Scientist: The target is a response regulatory domain-containing protein from Robiginitomaculaceae, possibly a single domain of it.

Target sequence: MRRFLLVDDDEHEFMFVKFLLKDRYKNDFTLTYAQNIEEAQTHLAKEGVDVILLDDRLSRGLTSADSIPQLQKAAFNVPIIVISKDIDAKHLKDRRRLGITKVVDKFKLRDELANGLLD

Starting nanobody, numbered sequentially: QVQLAETGGGLVQPGGARTLSCAASESISSLYLMGWYRQAPGKPRELVAEINSTGRENYGDSLKGRFTISRDNAANTVNLQMNNLAPEDTALYYCNAVILLAYSASQYWGQGTQVTVSS

Modelled complex:
Amino acid sequence: MRRFLLVDDDEHEFMFVKFLLKDRYKNDFTLTYAQNIEEAQTHLAKEGVDVILLDDRLSRGLTSADSIPQLQKAAFNVPIIVISKDIDAKHLKDRRRLGITKVVDKFKLRDELANGLLD
Amino acid sequence: QVQLAETGGGLVQPGGARTLSCAASESISSLYLMGWYRQAPGKPRELVAEINSTGRENYGDSLKGRFTISRDNAANTVNLQMNNLAPEDTALYYCNAVILLAYSASQYWGQGTQVTVSS
């Protein structure tokens, strides 16, 4: 059973991800939801997470370049997949330095899951 | 905005049967998921049955075999056939619908219809 954490400030995007994961994996996964970095750090301190799904942009202008270092303080060596509407954004060009496992186009997430993104 | 209207509730004797119907304000073929939940007093709302746009069904624990969900595209309804009803099936039954957009989901609920199995 894979354990996912979604960090995304939009509850409707959370519901979208939840329904896609349920359709793909049925009951053979868990999805924890955090609306901000502080909530994400709280979850990471309490329970193990196999993959972090991180929305590239959070409230108050934060990008994954801001978010990832703070998540890594709580979750050393957990793969981070960034979900972005602009995979060519300047802050995403140095993915290895940021510690990003993969950047996924937000509007192609369904196809990426069907092709085994999280298998 | 999707409006949902439930019908078919009422008083039924133990061992009896009843069909609930949910009419949607939009074509049910455009909805990602429709289903039925129930809530008894003092208990959390629980899944009864759901059906997706391709006809895949899912049932709450211990309800498969007694309860059957189906779509009627001509009537634009989702129906719940309930058989062999028992007092523990007494609850307020809610219709639910989900719309998926490019990277967002929205949920809609009906007002609920009461099913009461013997007093």

Colleague: All the structures and binding outcomes here come from computation rather than measurement.

Scientist: What happens with phenylalanine in place of the binder's Tyr32, in CDR1, and valine in place of Tyr103, in CDR3?

Colleague: The pair is favored by the calculation and becomes the current lead. Tyr32 packed on the target's Phe19 and hydrogen-bonded to its backbone, whereas Phe32, lacking the hydroxyl, rests against Asp23. Tyr103 reached the target's Glu13, Phe16, Val17, Ile83, Lys106 and Phe107; the smaller valine keeps the last two. The pose shifts, and the binder's Ser104 meets the target's His12. Neither change can be credited alone.

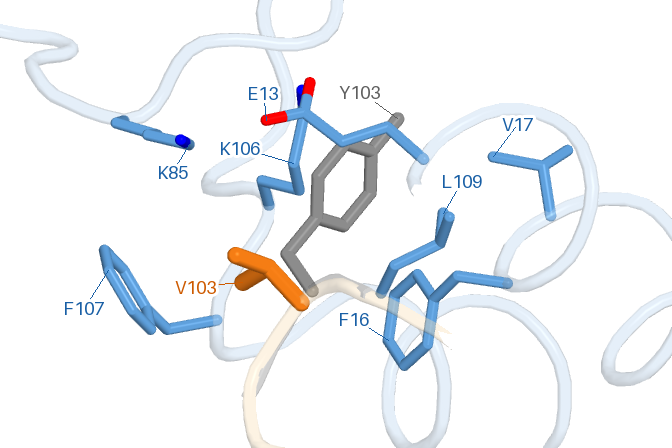
Valine in place of Tyr103 near the target's Phe16, Lys106 and Phe107, with the old side chain gray, the new one orange and target residues blue. Only one of the repeated predictions is pictured each time, with dashes for its possible hydrogen bonds; some don't hold up in repeat predictions, and the text doesn't count them.

Scientist: And aspartate in place of Ser53, in CDR2?

Colleague: It is expected to enhance affinity and is carried forward. Serine had no steady contact, but aspartate forms a salt bridge with the target's Arg110, a likely source of the gain. The binder's Glu57 and Asn58 also gain hydrogen bonds to the target's Lys26 and Asn27, and Phe32 reaches Leu20, although Arg56 loses its salt bridge to the target's Asp23.

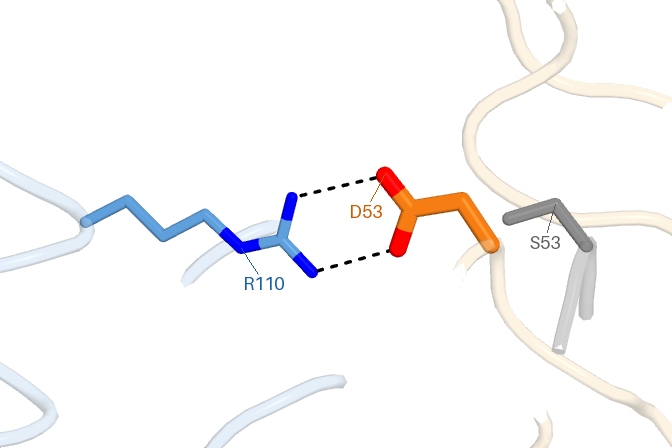
Aspartate in place of Ser53, with the target's Arg110.

Scientist: What about tyrosine in place of Glu50, in CDR2, with asparagine in place of Ser106, in CDR3?

Colleague: That variant is predicted to be very damaging, so the lead stands. Glu50 made a salt bridge with the target's Lys22, while Ser106 only grazed His12 and Met15. The variant has no reliable binding pose. Replacing a paired charge with a bulky ring is the likelier cause, but the changes are not separated.

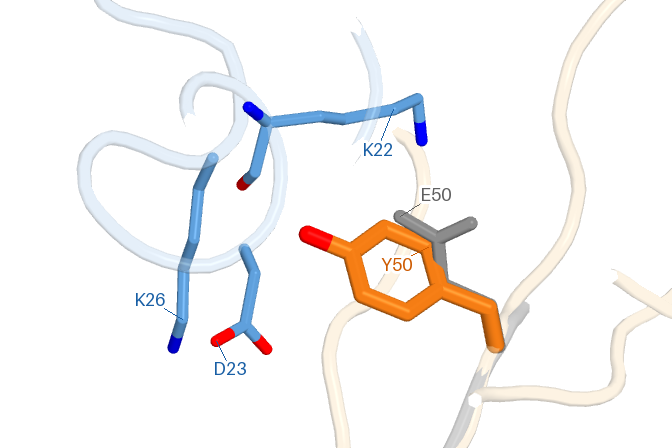
Tyrosine in place of Glu50, overlaid on the earlier pose beside the target's Lys22, Asp23 and Lys26.

Scientist: Threonine in place of Glu57, in CDR2?

Colleague: It is predicted to be tolerated, with no clear gain, and is not kept. Either residue hydrogen-bonds to the target's Lys26 through its own backbone, which probably makes the side chain unimportant. Two CDR3 contacts drop out without evident cost.

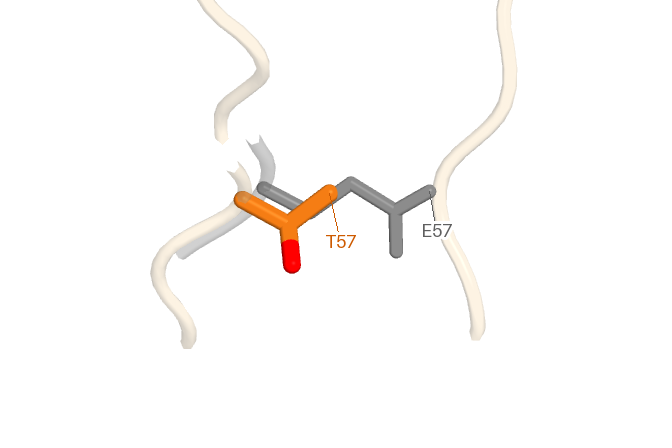
Threonine in place of Glu57, with no target residue near enough to draw.

Scientist: How about arginine in place of Phe32, with tyrosine in place of Val98 in CDR3?

Colleague: The calculation strongly disfavors them, and both are dropped. In the lead, Phe32 lies against the target's Phe19, Leu20, Asp23 and Arg110, and Val98 also packs on Phe19. No dependable pose emerges for the variant. Arginine might be repelled by Arg110, or tyrosine might crowd Phe19.

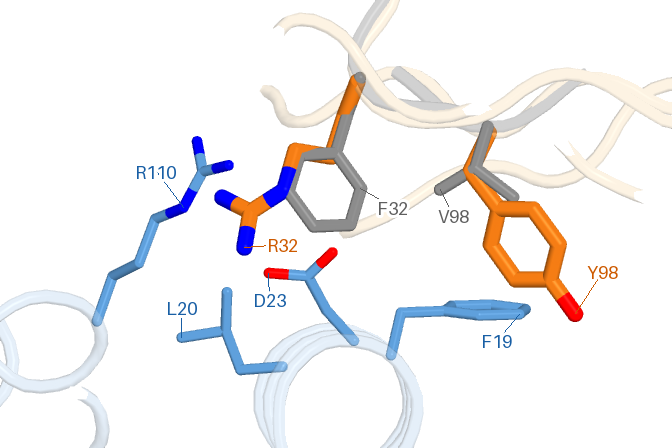
Arginine in place of Phe32 and tyrosine in place of Val98, overlaid on the earlier pose with the target's Phe19, Leu20, Asp23 and Arg110.

Scientist: What does glycine in place of Asp53 do?

Colleague: It is expected to reduce affinity sharply, so aspartate stays. Glycine cannot pair with the target's Arg110, and the model settles on no trustworthy pose. Since serine allowed a pose without that salt bridge, glycine's flexibility may also unsettle CDR2.

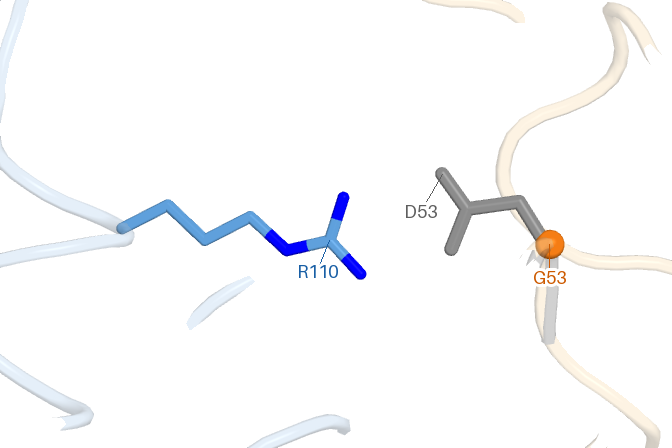
Glycine in place of Asp53, overlaid on the earlier pose with the target's Arg110.

Scientist: And phenylalanine in place of Leu33, in CDR1?

Colleague: This outperforms the current lead in silico and replaces it. Leucine packed only on the target's Phe19, while the ring covers Lys22 and Asp23 too, plausibly filling space along the helix. The binder's framework residue Asp61 gains a hydrogen bond to the target's Asn27, and Leu100 reaches Leu20. The gain comes despite the binder's Asp53 now lying near the like-charged Asp23.

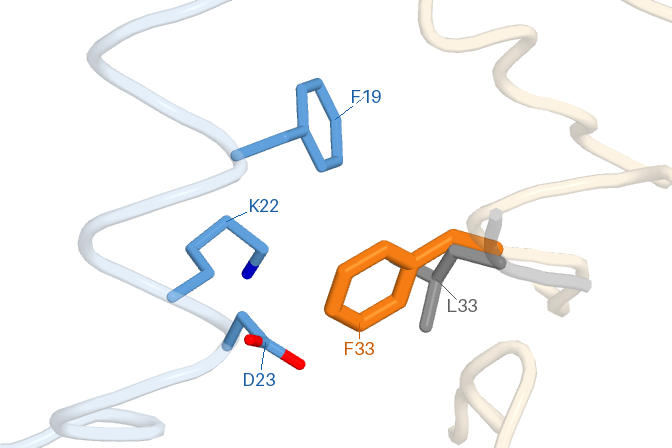
Phenylalanine in place of Leu33, with the target's Phe19, Lys22 and Asp23.

Scientist: What about tyrosine in place of Ser106?

Colleague: It is predicted to be advantageous, giving a new lead. Serine scarcely reached the target's His12, but tyrosine packs against it, and contact between the rings may explain the benefit. The binder's Val103 also gains the target's Glu13 and Phe16, while Leu100 leaves Leu20 and Ala102 leaves Phe107.

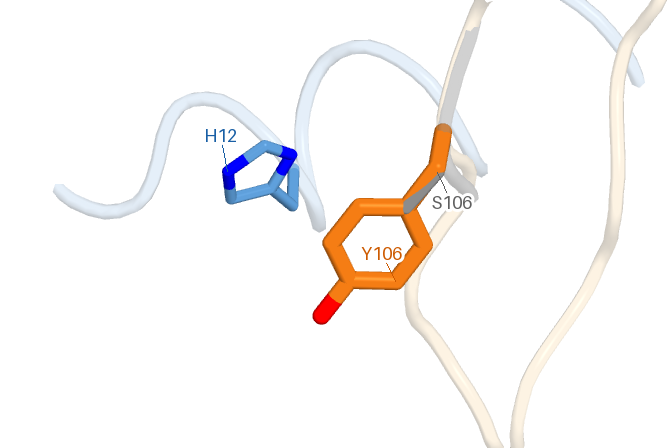
Tyrosine in place of Ser106, with the target's His12.

Scientist: Phenylalanine in place of Asn52, in CDR2?

Colleague: That is predicted to be harmful and is set aside. Asparagine hydrogen-bonded to the target's Asp23. The ring packs on Lys22 and Asp23 instead, while the binder's Phe33 loses both. It seems to sacrifice a hydrogen bond for surface that was already covered.

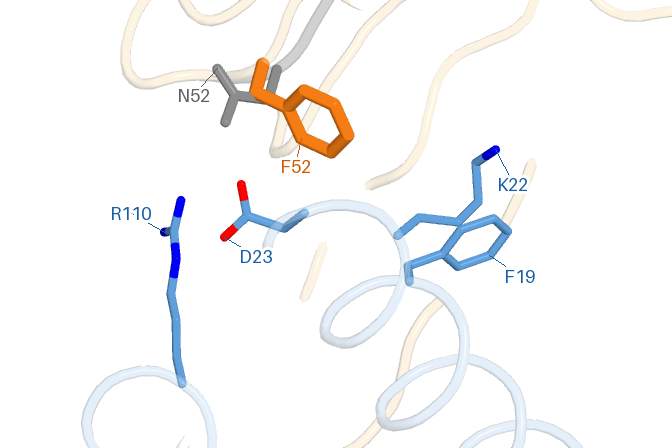
Phenylalanine in place of Asn52, with the target's Phe19, Lys22, Asp23 and Arg110.

Scientist: How does tyrosine in place of Arg56, in CDR2, fare with asparagine in place of Tyr106?

Colleague: The variant underperforms in silico, leaving the lead unchanged. Arg56 hydrogen-bonded to the backbone of the target's Asp23, though near the positive Lys26; tyrosine packs on both but gives up that bond. Asn106 hardly reaches the target's His12, and the binder's Val103 loses Glu13 and Phe16. This reverses contacts that came with Tyr106, although either change could contribute.

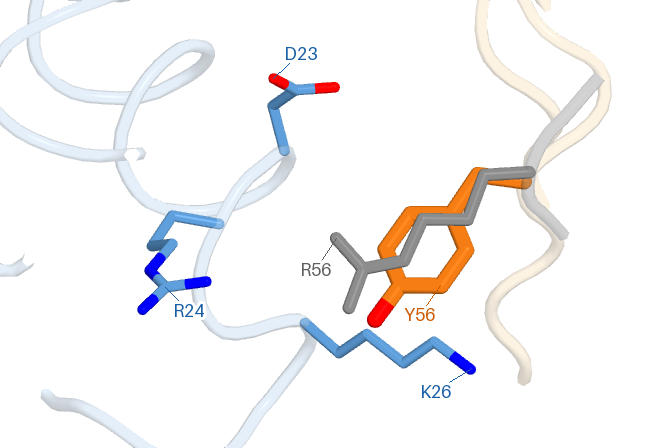
Tyrosine in place of Arg56, with the target's Asp23, Arg24 and Lys26.

Scientist: And leucine in place of Phe32?

Colleague: It is heavily disfavored by the calculation and discarded. The ring's packing on the target's Phe19, Leu20, Asp23 and Arg110 gives way to no credible pose. Leucine is hydrophobic too, so the site appears to need the breadth or flatness of a ring.

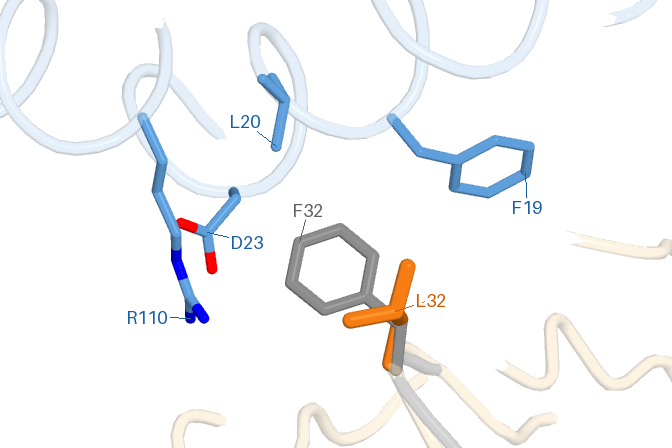
Leucine in place of Phe32, overlaid on the earlier pose with the target's Phe19, Leu20, Asp23 and Arg110.

Scientist: What about aspartate in place of Asn52, with serine in place of Thr54, both in CDR2?

Colleague: Together they are expected to reduce affinity, and neither is kept. Aspartate trades the hydrogen bond to the target's Asp23 for a nearby like charge, while either residue at 54 only brushes Arg110. The binder's Arg56 regains its salt bridge to Asp23, but Glu57 and Asp61 lose their bonds to the target's Lys26 and Asn27. I suspect position 52, since both replacements there lose the same hydrogen bond, though this one is not isolated.

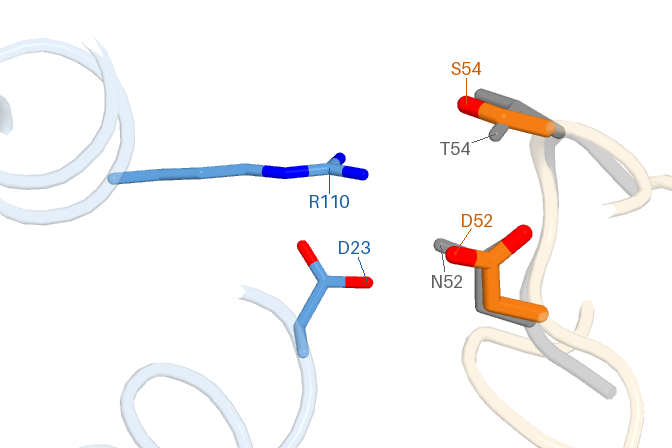
Aspartate in place of Asn52 and serine in place of Thr54, with the target's Asp23 and Arg110.

Scientist: Lysine in place of Phe32?

Colleague: It is predicted to be severely harmful, so phenylalanine remains. Lysine could in principle pair with the target's Asp23, but it would also approach Arg110 and remove the ring from Phe19 and Leu20. No convincing pose results. As with leucine, the missing ring is a plausible reason.

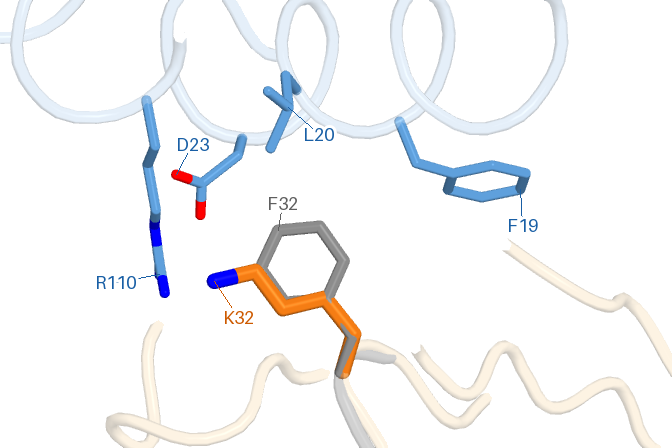
Lysine in place of Phe32, overlaid on the earlier pose with the target's Phe19, Leu20, Asp23 and Arg110.

Scientist: What happens with tryptophan in place of Ala105, in CDR3?

Colleague: It underperforms by a wide margin in silico and is dropped. Alanine hydrogen-bonded to the target's His12 through its backbone and packed on Met15 and Phe16. Tryptophan still bonds to His12 and adds packing on it and Phe19, but the binder's Val103 loses Glu13 and Phe16, and Phe32 loses Leu20. Its bulk may push its neighbors off the target.

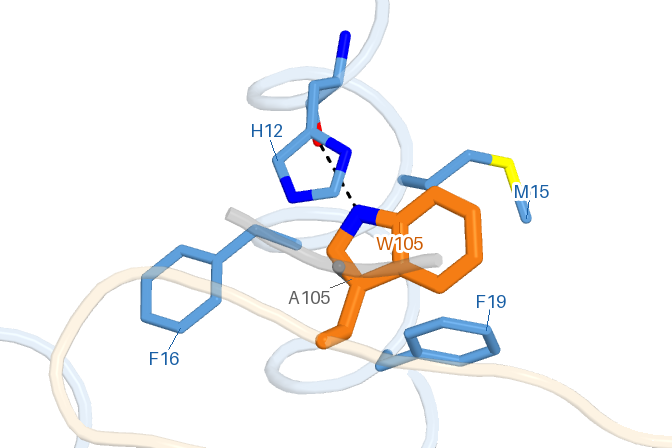
Tryptophan in place of Ala105, with the target's His12, Met15, Phe16 and Phe19.

Scientist: Glycine in place of Ala102, also in CDR3?

Colleague: That is predicted to be harmless but no improvement, so alanine stays. Both only skim the target's Phe16, suggesting that the methyl group contributes little.

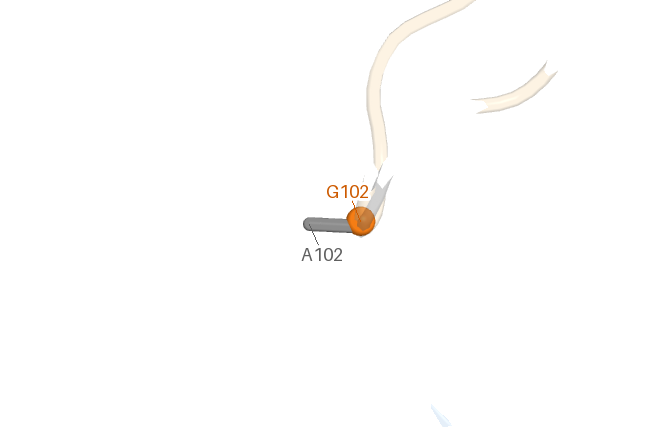
Glycine in place of Ala102, with no target residue within drawing range.

Scientist: And phenylalanine in place of Val103?

Colleague: The calculation disfavors it, and valine is retained. Both pack on the target's Glu13, Phe16, Lys85, Lys106 and Phe107, and the binder's Ala105 even gains Phe19, so the contacts do not explain the decline.

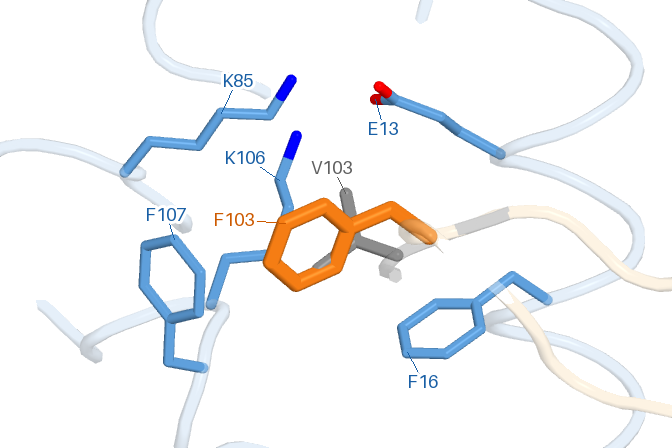
Phenylalanine in place of Val103, with the target's Glu13, Phe16, Lys85, Lys106 and Phe107.

Scientist: Which design comes out best overall?

Colleague: The one carrying Phe32, Phe33, Asp53, Val103 and Tyr106. It far outperforms the starting nanobody in silico, and its interface is predicted with confidence.

Final sequence: QVQLAETGGGLVQPGGARTLSCAASESISSLFFMGWYRQAPGKPRELVAEINDTGRENYGDSLKGRFTISRDNAANTVNLQMNNLAPEDTALYYCNAVILLAVSAYQYWGQGTQVTVSS

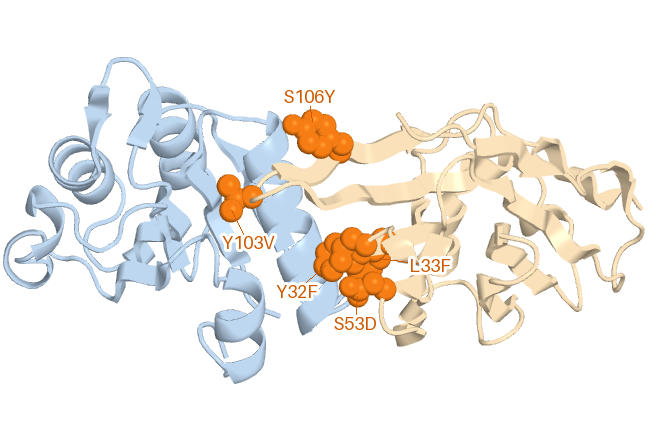
The whole final complex, with the target pale blue, the binder pale orange and side chains that differ from the start as orange spheres.

Scientist: So what does this target want from a binder?

Colleague: The predictions favor aromatic rings at binder positions 32 and 33, covering the target's helix around Phe19 and Asp23. In CDR2 they favor polar partners: aspartate at 53 for the target's Arg110, asparagine at 52 for Asp23 and, less certainly, glutamate at 50 for Lys22. In CDR3 they favor compact side chains, valine at 103 by the target's Phe16 and Phe107 and alanine at 105 by Met15, plus tyrosine at 106 against His12.

Binder positions 57 and 102 each tolerate a smaller residue. The predictions argue against losing the ring at 32, glycine at 53, a ring or probably a negative charge at 52, and large aromatics at 103 or 105, even where the extra bulk adds contacts.